# Side-chain replacements in a minibinder for an extradiol dioxygenase

The target is an extradiol dioxygenase from the Terrabacteria group: MTNQNAGSPTNKEDRLDTPGIPPMQLHHIGFKTAQFLEMREFYRAFLGVHPTLEVESMVGFYTFDLAHHRLVLFHDPTCTNQVPTGPGMHHVAFNYTLDDLMRAYQRLKHKGLLPDMVMNHGPNTSFYYRDPDNNALELQVDNYGPDLRKGLEAMRALQTHSNPLEALGVLVNPETFLKAWQEGATLTELHERSYAGEFVEGAPSLPIGRAAEEPTGDTSASKGE

The starting design is a minibinder of 86 residues: GGIMDNEEDYNEVKAKVSDIDPSIADIVVPAFYLYYTKDKPAALDDMEYVFKYMINMLPDRYNEEKAKEKRKVLEELLRKVREEKK

Folding the sequences together gives this model.
Amino acid sequence: MTNQNAGSPTNKEDRLDTPGIPPMQLHHIGFKTAQFLEMREFYRAFLGVHPTLEVESMVGFYTFDLAHHRLVLFHDPTCTNQVPTGPGMHHVAFNYTLDDLMRAYQRLKHKGLLPDMVMNHGPNTSFYYRDPDNNALELQVDNYGPDLRKGLEAMRALQTHSNPLEALGVLVNPETFLKAWQEGATLTELHERSYAGEFVEGAPSLPIGRAAEEPTGDTSASKGE
Amino acid sequence: GGIMDNEEDYNEVKAKVSDIDPSIADIVVPAFYLYYTKDKPAALDDMEYVFKYMINMLPDRYNEEKAKEKRKVLEELLRKVREEKK
Repeated sequence: MTNQNAGSPTNKEDRLDTPGIPPMQLHHIGFKTAQFLEMREFYRAFLGVHPTLEVESMVGFYTFDLAHHRLVLFHDPTCTNQVPTGPGMHHVAFNYTLDDLMRAYQRLKHKGLLPDMVMNHGPNTSFYYRDPDNNALELQVDNYGPDLRKGLEAMRALQTHSNPLEALGVLVNPETFLKAWQEGATLTELHERSYAGEFVEGAPSLPIGRAAEEPTGDTSASKGE
Repeated sequence: GGIMDNEEDYNEVKAKVSDIDPSIADIVVPAFYLYYTKDKPAALDDMEYVFKYMINMLPDRYNEEKAKEKRKVLEELLRKVREEKK
């Protein structure tokens, strides 16, 4: 197959040491599990998925939109739970609007499923959950809305921090966050109030939580932004 | 010794935190260890902040009996952090 612009496999773009061709999107994820039925019921509750194909209890394909699948569960009765010290996939994140994230949180809470950590990372606010196999799952909202440029700019601003923990962001109590949303707070207001420390008892020690305050150190100088 | 002087101390803290909040253990606790050797005062401040957050969230996540049990673990960690800050 020749490229319309290049026509030769020896073109610089065809060599393995050049940047690859980006995909359009992350398409789906597959889990291997010894707990097929438990995982299936969990993800039905967690993501609202429905089957597009199931082969008995051996493998299941599930979606939450028009894709032929977004989730695959492979039944392997010999696999073990995640090993904390081993390498592997750290987590999977799912994107939500603010309103749908709040509704999902409330619905999951009603079913007895709570996030174990909620954090505003700067570009996004993340609700972290665990599935029956202890895989880390993230429900998240982009704090700057669908404008990917603004979220990317926020991410790049974190690169100026010398302290990696400061780049992680601020912790959030989901109940006070939910209450503020129920009272009419916008996504922008929730983001700013998170960094003001409103959703954590006591002021956070992380400098990002003071976004409305004067810059510290070199970040108060003119930046190449 | 300090709360995270070596890999064994780090693993002990991570295990205790993971029993209560696995996402904090996986995402936040590694940052403590990374920074503890480079800027110990900042790492201790951040540990205090995070352990206080975890204590405050216990009633939301656990029934009264389990919350009381896990509170003791977190308060001991917080005590060690505060003592080391002196």

Every structure and outcome here comes from computation, and nothing has been measured in the laboratory.

One side of the target site is built mainly from strands. It presents the charged Asp116 and Arg130 beside Met117, Met119, Tyr128 and the loop residue His90. The other side consists of short helices and loops rich in nonpolar residues, including Pro164, Leu165, Leu168, Leu171, Val172, Val200 and Pro204.

The binder's second helix runs from the strands toward target Pro164, while its third helix lies along the target loop containing Leu171. Below, residues numbered 86 or lower belong to the binder, and those numbered 90 or higher to the target. Each mutant is made from, and compared with, the working design, meaning the best sequence so far.

## 1. Pro22→Tyr + Arg61→Asn

Pro22→Tyr + Arg61→Asn is far inferior to the starting design by the score. Pro22, at the beginning of the second helix, rests against target Asp116 and Arg130, and Arg61 reaches Asp116 from the third helix. The mutant cannot be placed reliably on the target.

Proline suits a helix's first turn, and arginine complements an acidic neighbor. Either loss could matter, but the pair does not separate them.

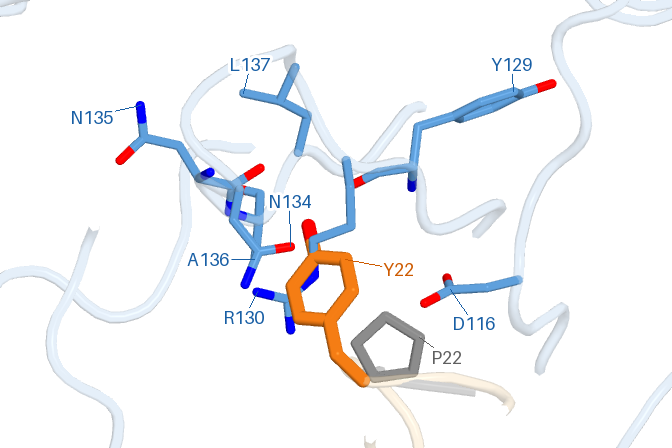
Pro22→Tyr is overlaid on the earlier pose near target Asp116, Arg130 and Asn134, with the old side chain gray, the new one orange and target residues blue. Each close-up shows one of several predicted models, with close polar atoms joined by dashes; the text follows the consensus of the predictions, so the two can differ.

## 2. Ser23→Gly + Tyr35→Leu

The calculation rates Ser23→Gly + Tyr35→Leu about level with the working design, so neither is kept. In the second helix, Ser23 hydrogen-bonds to target Asp116 through both backbone and side chain, and touches Met117 and Tyr128. Glycine retains only the backbone bond.

Farther along, Leu35 keeps the tyrosine's contacts with target Asn163 and Pro164 but loses Ser162. A few contacts elsewhere also lapse. These losses may be cheap, or the replacements may offset each other.

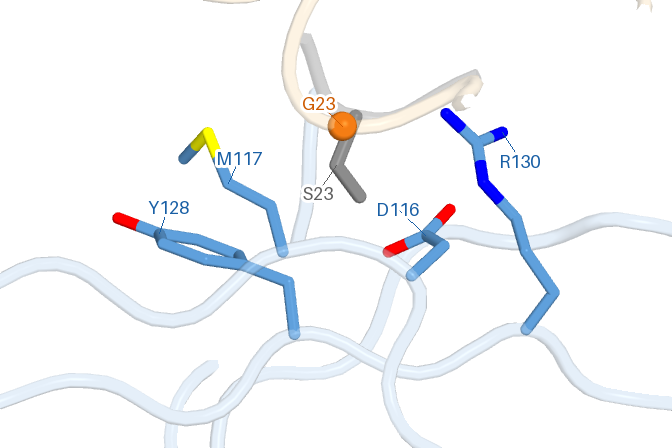
Ser23→Gly is shown with target Asp116, Met117, Tyr128 and Arg130.

## 3. Ile24→Glu + Val28→Tyr

Ile24→Glu + Val28→Tyr is strongly disfavored by the calculation. Both positions are in the second helix, where Ile24 lies against target Met117 and Val28 grazes Met117, Met119, Leu165 and Leu168. No dependable complex emerges for the mutant. A charge beside methionine could be responsible, as could a large ring crowding this nonpolar patch.

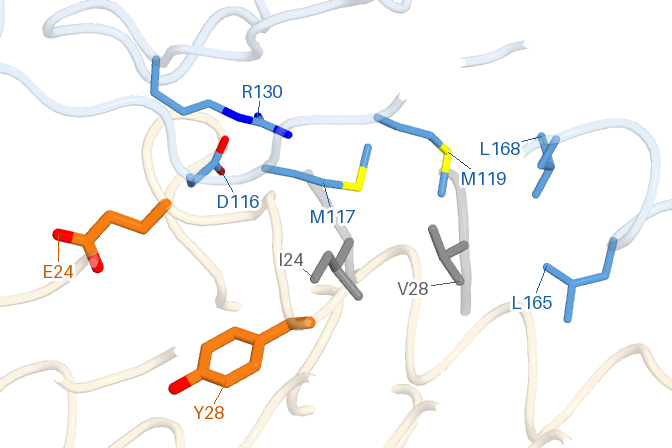
Ile24→Glu + Val28→Tyr is overlaid on the earlier pose beside target Met117, Met119, Leu165 and Leu168.

## 4. Asp60→Trp

By the score, Asp60→Trp is far inferior. Asp60, in the third helix, only brushes target Leu114, Asn173 and Glu175, yet with tryptophan the binder's placement becomes uncertain. Such faint contacts do not explain so large a loss.

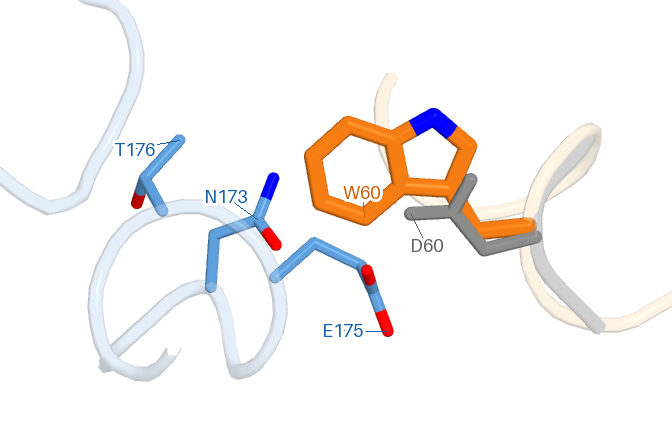
Asp60→Trp is overlaid on the earlier pose near target Asn173, Glu175 and Thr176.

## 5. Asp26→Glu

The calculation heavily disfavors Asp26→Glu. Asp26 forms a salt bridge from the second helix to target Arg130. Glutamate keeps the charge and adds just one methylene group, but the mutant has no trustworthy pose. The bridge may depend on the shorter reach of aspartate, since charge pairing needs suitable geometry as well as opposite signs.

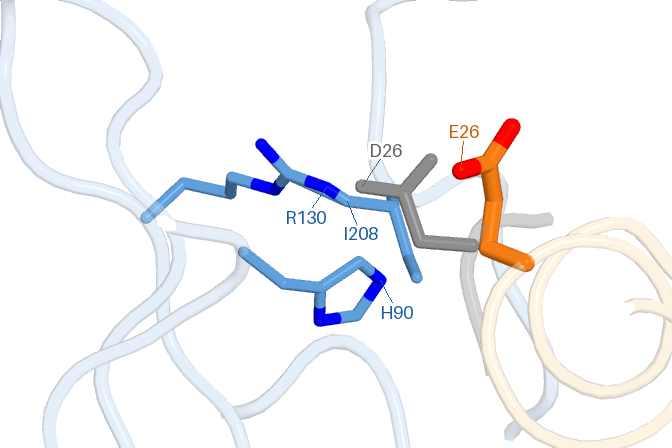
Asp26→Glu is shown with target His90, Arg130 and Ile208.

## 6. Val28→Leu + Ala42→Thr

Val28→Leu + Ala42→Thr leaves the score essentially unchanged, and the working design stays. Leu28 settles against target Met117 and Met119, which valine only grazes, and binder Tyr49 gains contact with Val200. In the third helix, Thr42 skims target Asn163 just as alanine does. Extra contact in a model does not necessarily improve predicted binding.

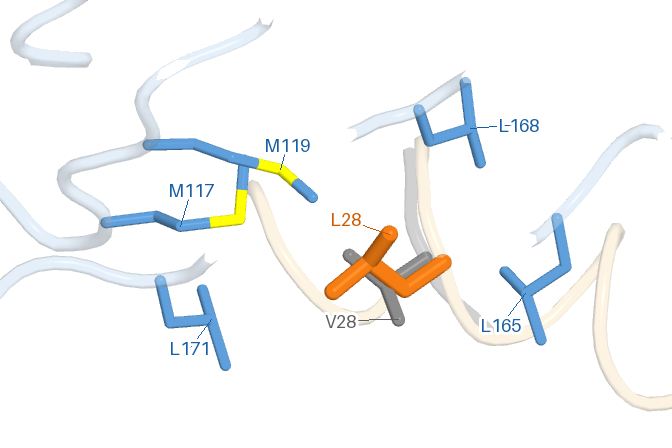
Val28→Leu is shown among target Met117, Met119, Leu165, Leu168 and Leu171.

## 7. Ile24→Glu

On its own, Ile24→Glu is far inferior by the score. Isoleucine covers target Met117, whereas the glutamate mutant cannot be positioned with confidence. Burying a carboxylate against methionine would strip away its water without supplying a partner, which is the likely cost. This replacement is enough to account for the result of mutant 3, leaving the effect of Tyr28 unknown.

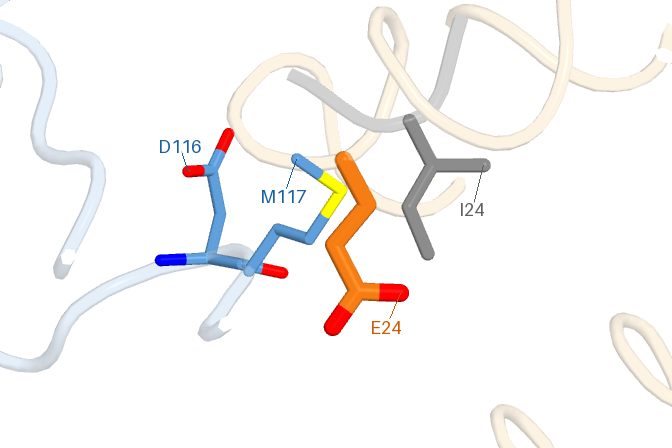
Ile24→Glu is overlaid on the earlier pose beside target Asp116 and Met117.

## 8. Phe32→Leu + Tyr35→Leu

Phe32→Leu + Tyr35→Leu is favored by the calculation and becomes the working design. In the second helix, Leu32 makes the same glancing contact with target Leu165 as phenylalanine. Leu35 stays against Asn163 and Pro164 while giving up Ser162, and binder Tyr49 picks up Val200.

Leucine is a good helix former and may fit here more easily than the rings, though the contacts offer little explanation. Leu35 also appears in mutant 2, but neither replacement is tested alone, so the credit belongs to the pair.

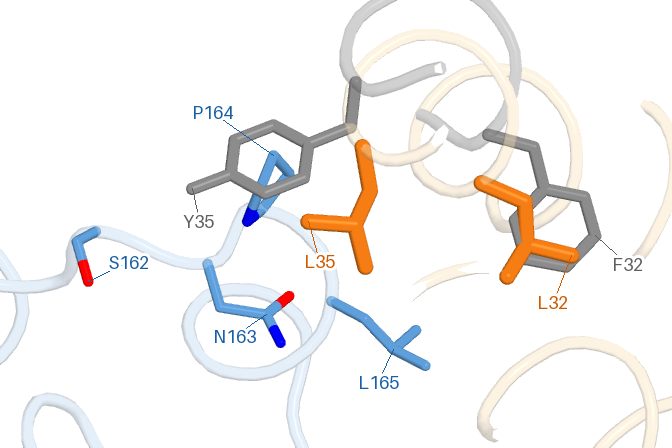
Phe32→Leu + Tyr35→Leu is shown with target Ser162, Asn163, Pro164 and Leu165.

## 9. Tyr49→Ile + Tyr53→Met

Against the new working design, Tyr49→Ile + Tyr53→Met is far inferior by the score. Both tyrosines project from the third helix. Tyr49 hydrogen-bonds to the backbone of target Leu171 and lies against that residue, Val200 and the stretch from Gly202 to Pro204. Tyr53 bonds to the backbones of Val118 and Val172 while contacting Leu171, Val172 and Val200.

The mutant yields no reliable complex. Its side chains remain hydrophobic but lack rings and hydroxyls, suggesting that nonpolar character alone is insufficient at one or both positions.

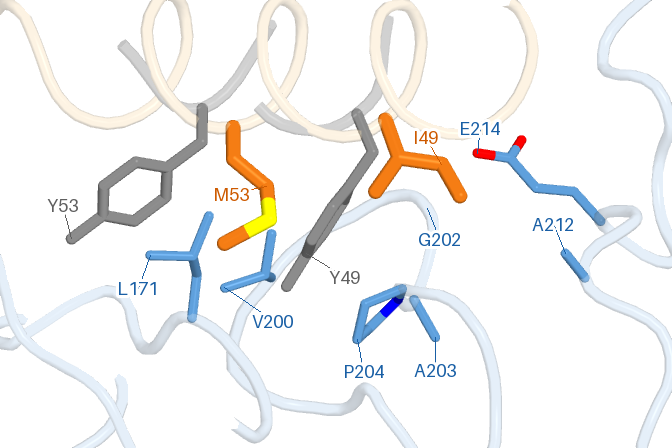
Tyr49→Ile + Tyr53→Met is overlaid on the earlier pose near target Leu171, Val200 and Pro204.

## 10. Arg61→Phe

Arg61→Phe is sharply disfavored by the calculation. Arginine lies against target Asp116, and with phenylalanine the binding arrangement is no longer well defined. No salt bridge is modelled here, but a flexible, positive side chain plausibly suits this acidic neighbor better than a rigid nonpolar ring. Mutant 1, which also removes the charge, is consistent with that reading.

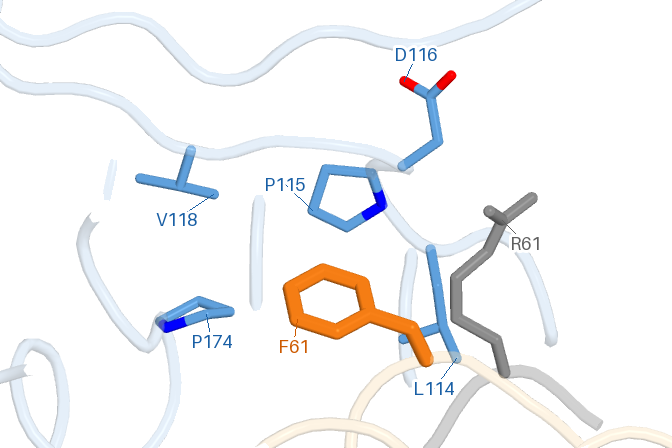
Arg61→Phe is overlaid on the earlier pose beside target Leu114, Pro115, Asp116 and Val118.

## 11. Leu32→Ser

With Leu32→Ser, the design is far inferior by the score. Leu32 has only marginal contact with target Leu165, yet the serine mutant finds no convincing pose. That contact alone hardly explains the result. Serine is small, polar and a poorer helix former, so it may weaken the binder's own structure.

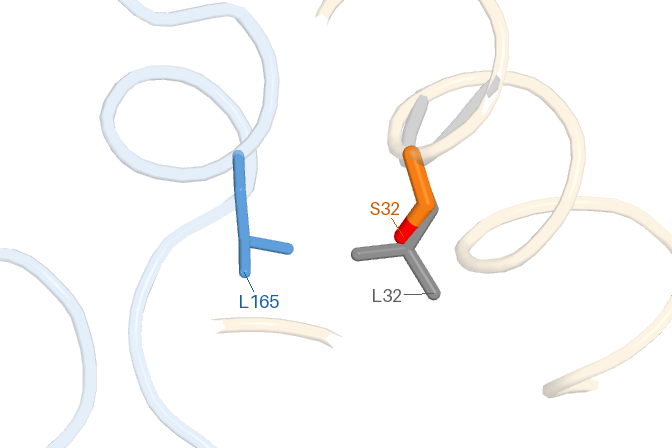
Leu32→Ser is overlaid on the earlier pose next to target Leu165.

## 12. Tyr49→Gln

The calculation disfavors Tyr49→Gln. Glutamine touches target Pro204 and Leu206, but loses the hydrogen bond to the Leu171 backbone and most of the ring's packing. The binder shifts, and its Val28 parts from target Met117. Although glutamine can donate hydrogen bonds, it apparently cannot match tyrosine's reach and broad surface.

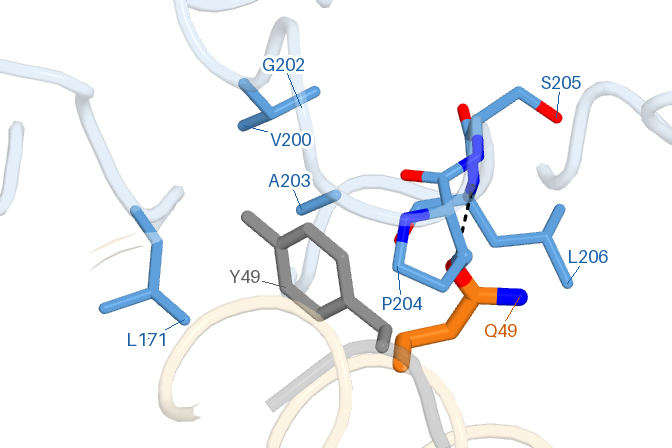
Tyr49→Gln is shown with target Leu171, Val200, Pro204 and Leu206.

## 13. Leu32→Tyr

Leu32→Tyr is inferior by the score. Tyrosine makes fuller contact with target Leu165, and binder Val50 now meets Leu171. However, Val28 loses Met117 and Met57 loses Asn173, so the ring may improve local packing at the expense of the wider fit. Together with the serine and phenylalanine variants, this suggests that a medium-sized nonpolar residue suits position 32.

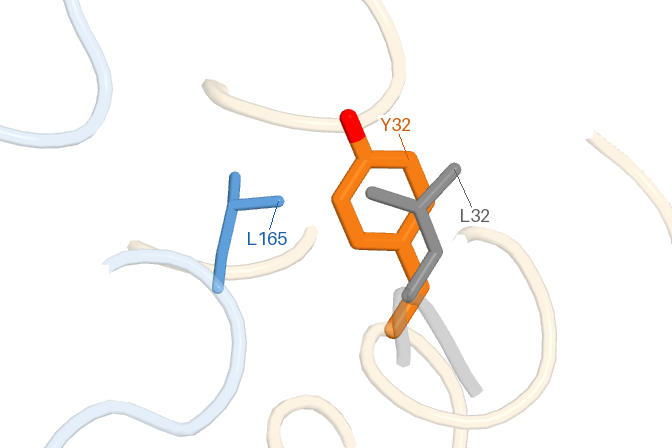
Leu32→Tyr is shown beside target Leu165.

## 14. Tyr53→His

The calculation strongly disfavors Tyr53→His. Tyrosine links the backbones of target Val118 and Val172, whereas the histidine mutant has no secure placement. The shorter, more polar ring probably cannot reach those partners or cover Leu171 and Val200 as well. Position 53 is therefore sensitive even with Tyr49 intact.

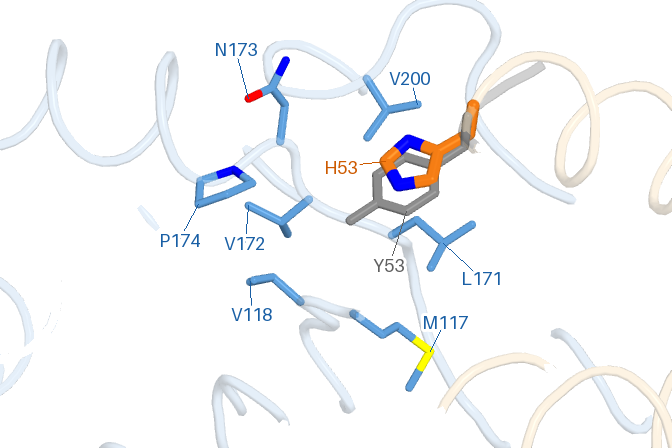
Tyr53→His is overlaid on the earlier pose among target Val118, Leu171, Val172 and Val200.

## 15. Ile27→Asn

Ile27→Asn proves far inferior by the score. From the second helix, Ile27 nestles among target His90, Met117, Tyr128 and Leu168. With asparagine, the complex cannot be modelled confidently. The two side chains are broadly similar in size, so the likely problem is a polar amide in largely nonpolar surroundings.

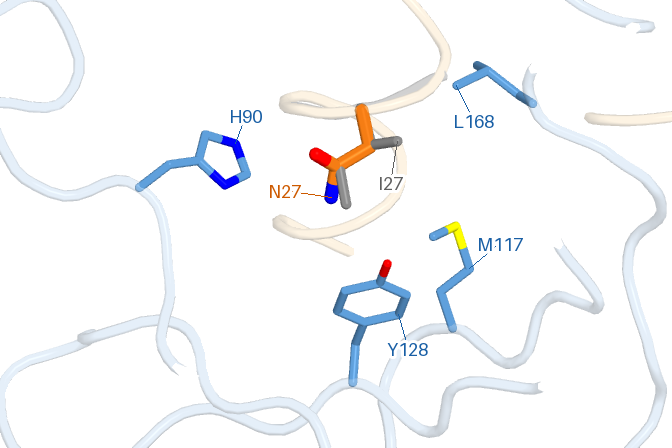
Ile27→Asn is overlaid on the earlier pose among target His90, Met117, Tyr128 and Leu168.

## 16. Asp21→Phe

Asp21→Phe is superior by the score and is carried forward. Asp21, in the loop before the second helix, puts a negative charge close to target Asp116. Phenylalanine keeps the contact without the charge. Elsewhere, Arg61 gains a hydrogen bond to the backbone of target Leu114 and Val28 gains Met119, while Ser23 loses Met117.

Relief of repulsion is a plausible cause. With no other replacement tried here, it is unclear whether the ring itself matters.

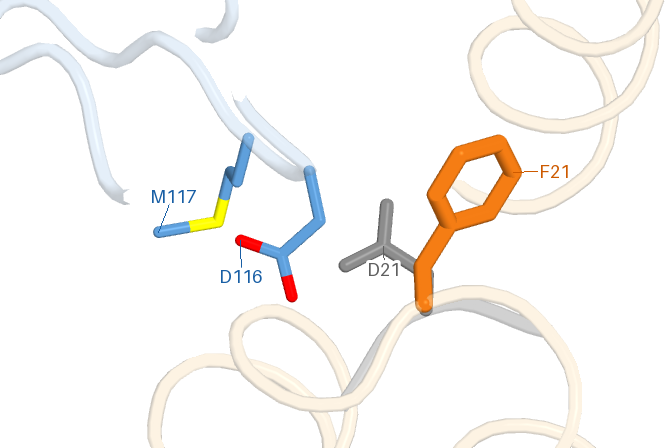
Asp21→Phe is shown with target Asp116 and Met117.

## 17. Asp46→Gly

The calculation favors Asp46→Gly, which joins the working design. Asp46, in the third helix, presses a charged side chain against target Leu165. Glycine scarcely reaches that leucine, and binder Leu32 now sits firmly against it. Glycine usually destabilizes a helix, but exchanging a charged contact for a nonpolar one may outweigh that cost.

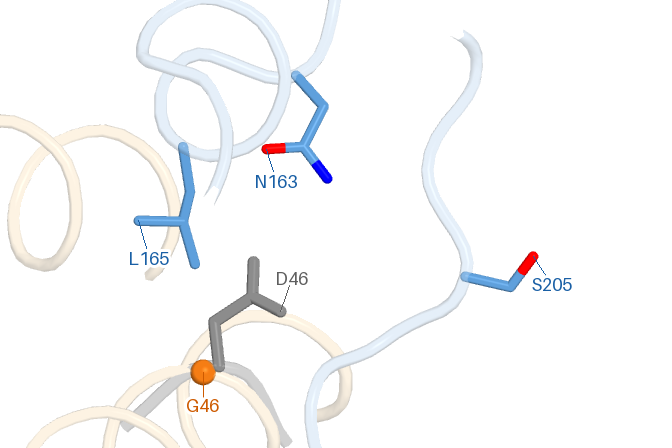
Asp46→Gly is shown with target Asn163, Leu165 and Ser205.

## The resulting design and what the target wants

The best design carries Asp21→Phe + Phe32→Leu + Tyr35→Leu + Asp46→Gly. It is far superior to the start by the score, and its interface is predicted with confidence.

Its sequence is: GGIMDNEEDYNEVKAKVSDIFPSIADIVVPALYLLYTKDKPAALDGMEYVFKYMINMLPDRYNEEKAKEKRKVLEELLRKVREEKK

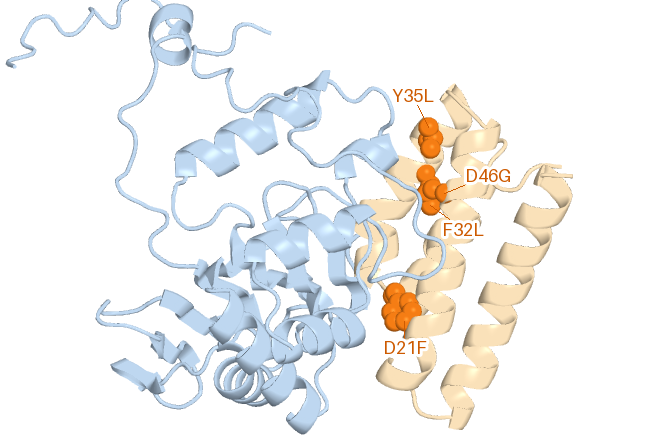
The whole final complex is shown with the target pale blue, the binder pale orange and the side chains that differ from the start as orange spheres.

Around target Asp116 and Arg130, the predictions favor well-matched charges: aspartate at binder position 26, arginine at 61, and uncharged phenylalanine over aspartate at 21. Pro22 and Ser23 also contact this region, although their separate contributions are untested.

Over target Met117 and its neighbors, they favor nonpolar side chains, with isoleucine at 24 and 27 and valine or possibly leucine at 28. Near target Pro164 and Leu165, they prefer the leucine pair at 32 and 35, and glycine over aspartate at 46. Along the Leu171 loop, they favor tyrosines at 49 and 53, which combine broad packing with hydrogen bonds to the target backbone.

The predictions argue against polar replacements at 24, 27 and 32, a longer acid at 26, tryptophan at 60, phenylalanine at 61, and shorter substitutes for either tyrosine. Overall, they favor a binder that covers the nonpolar patches, reaches the exposed backbone, and offers an acid to target Arg130 while keeping acids away from Asp116, Met117 and Leu165.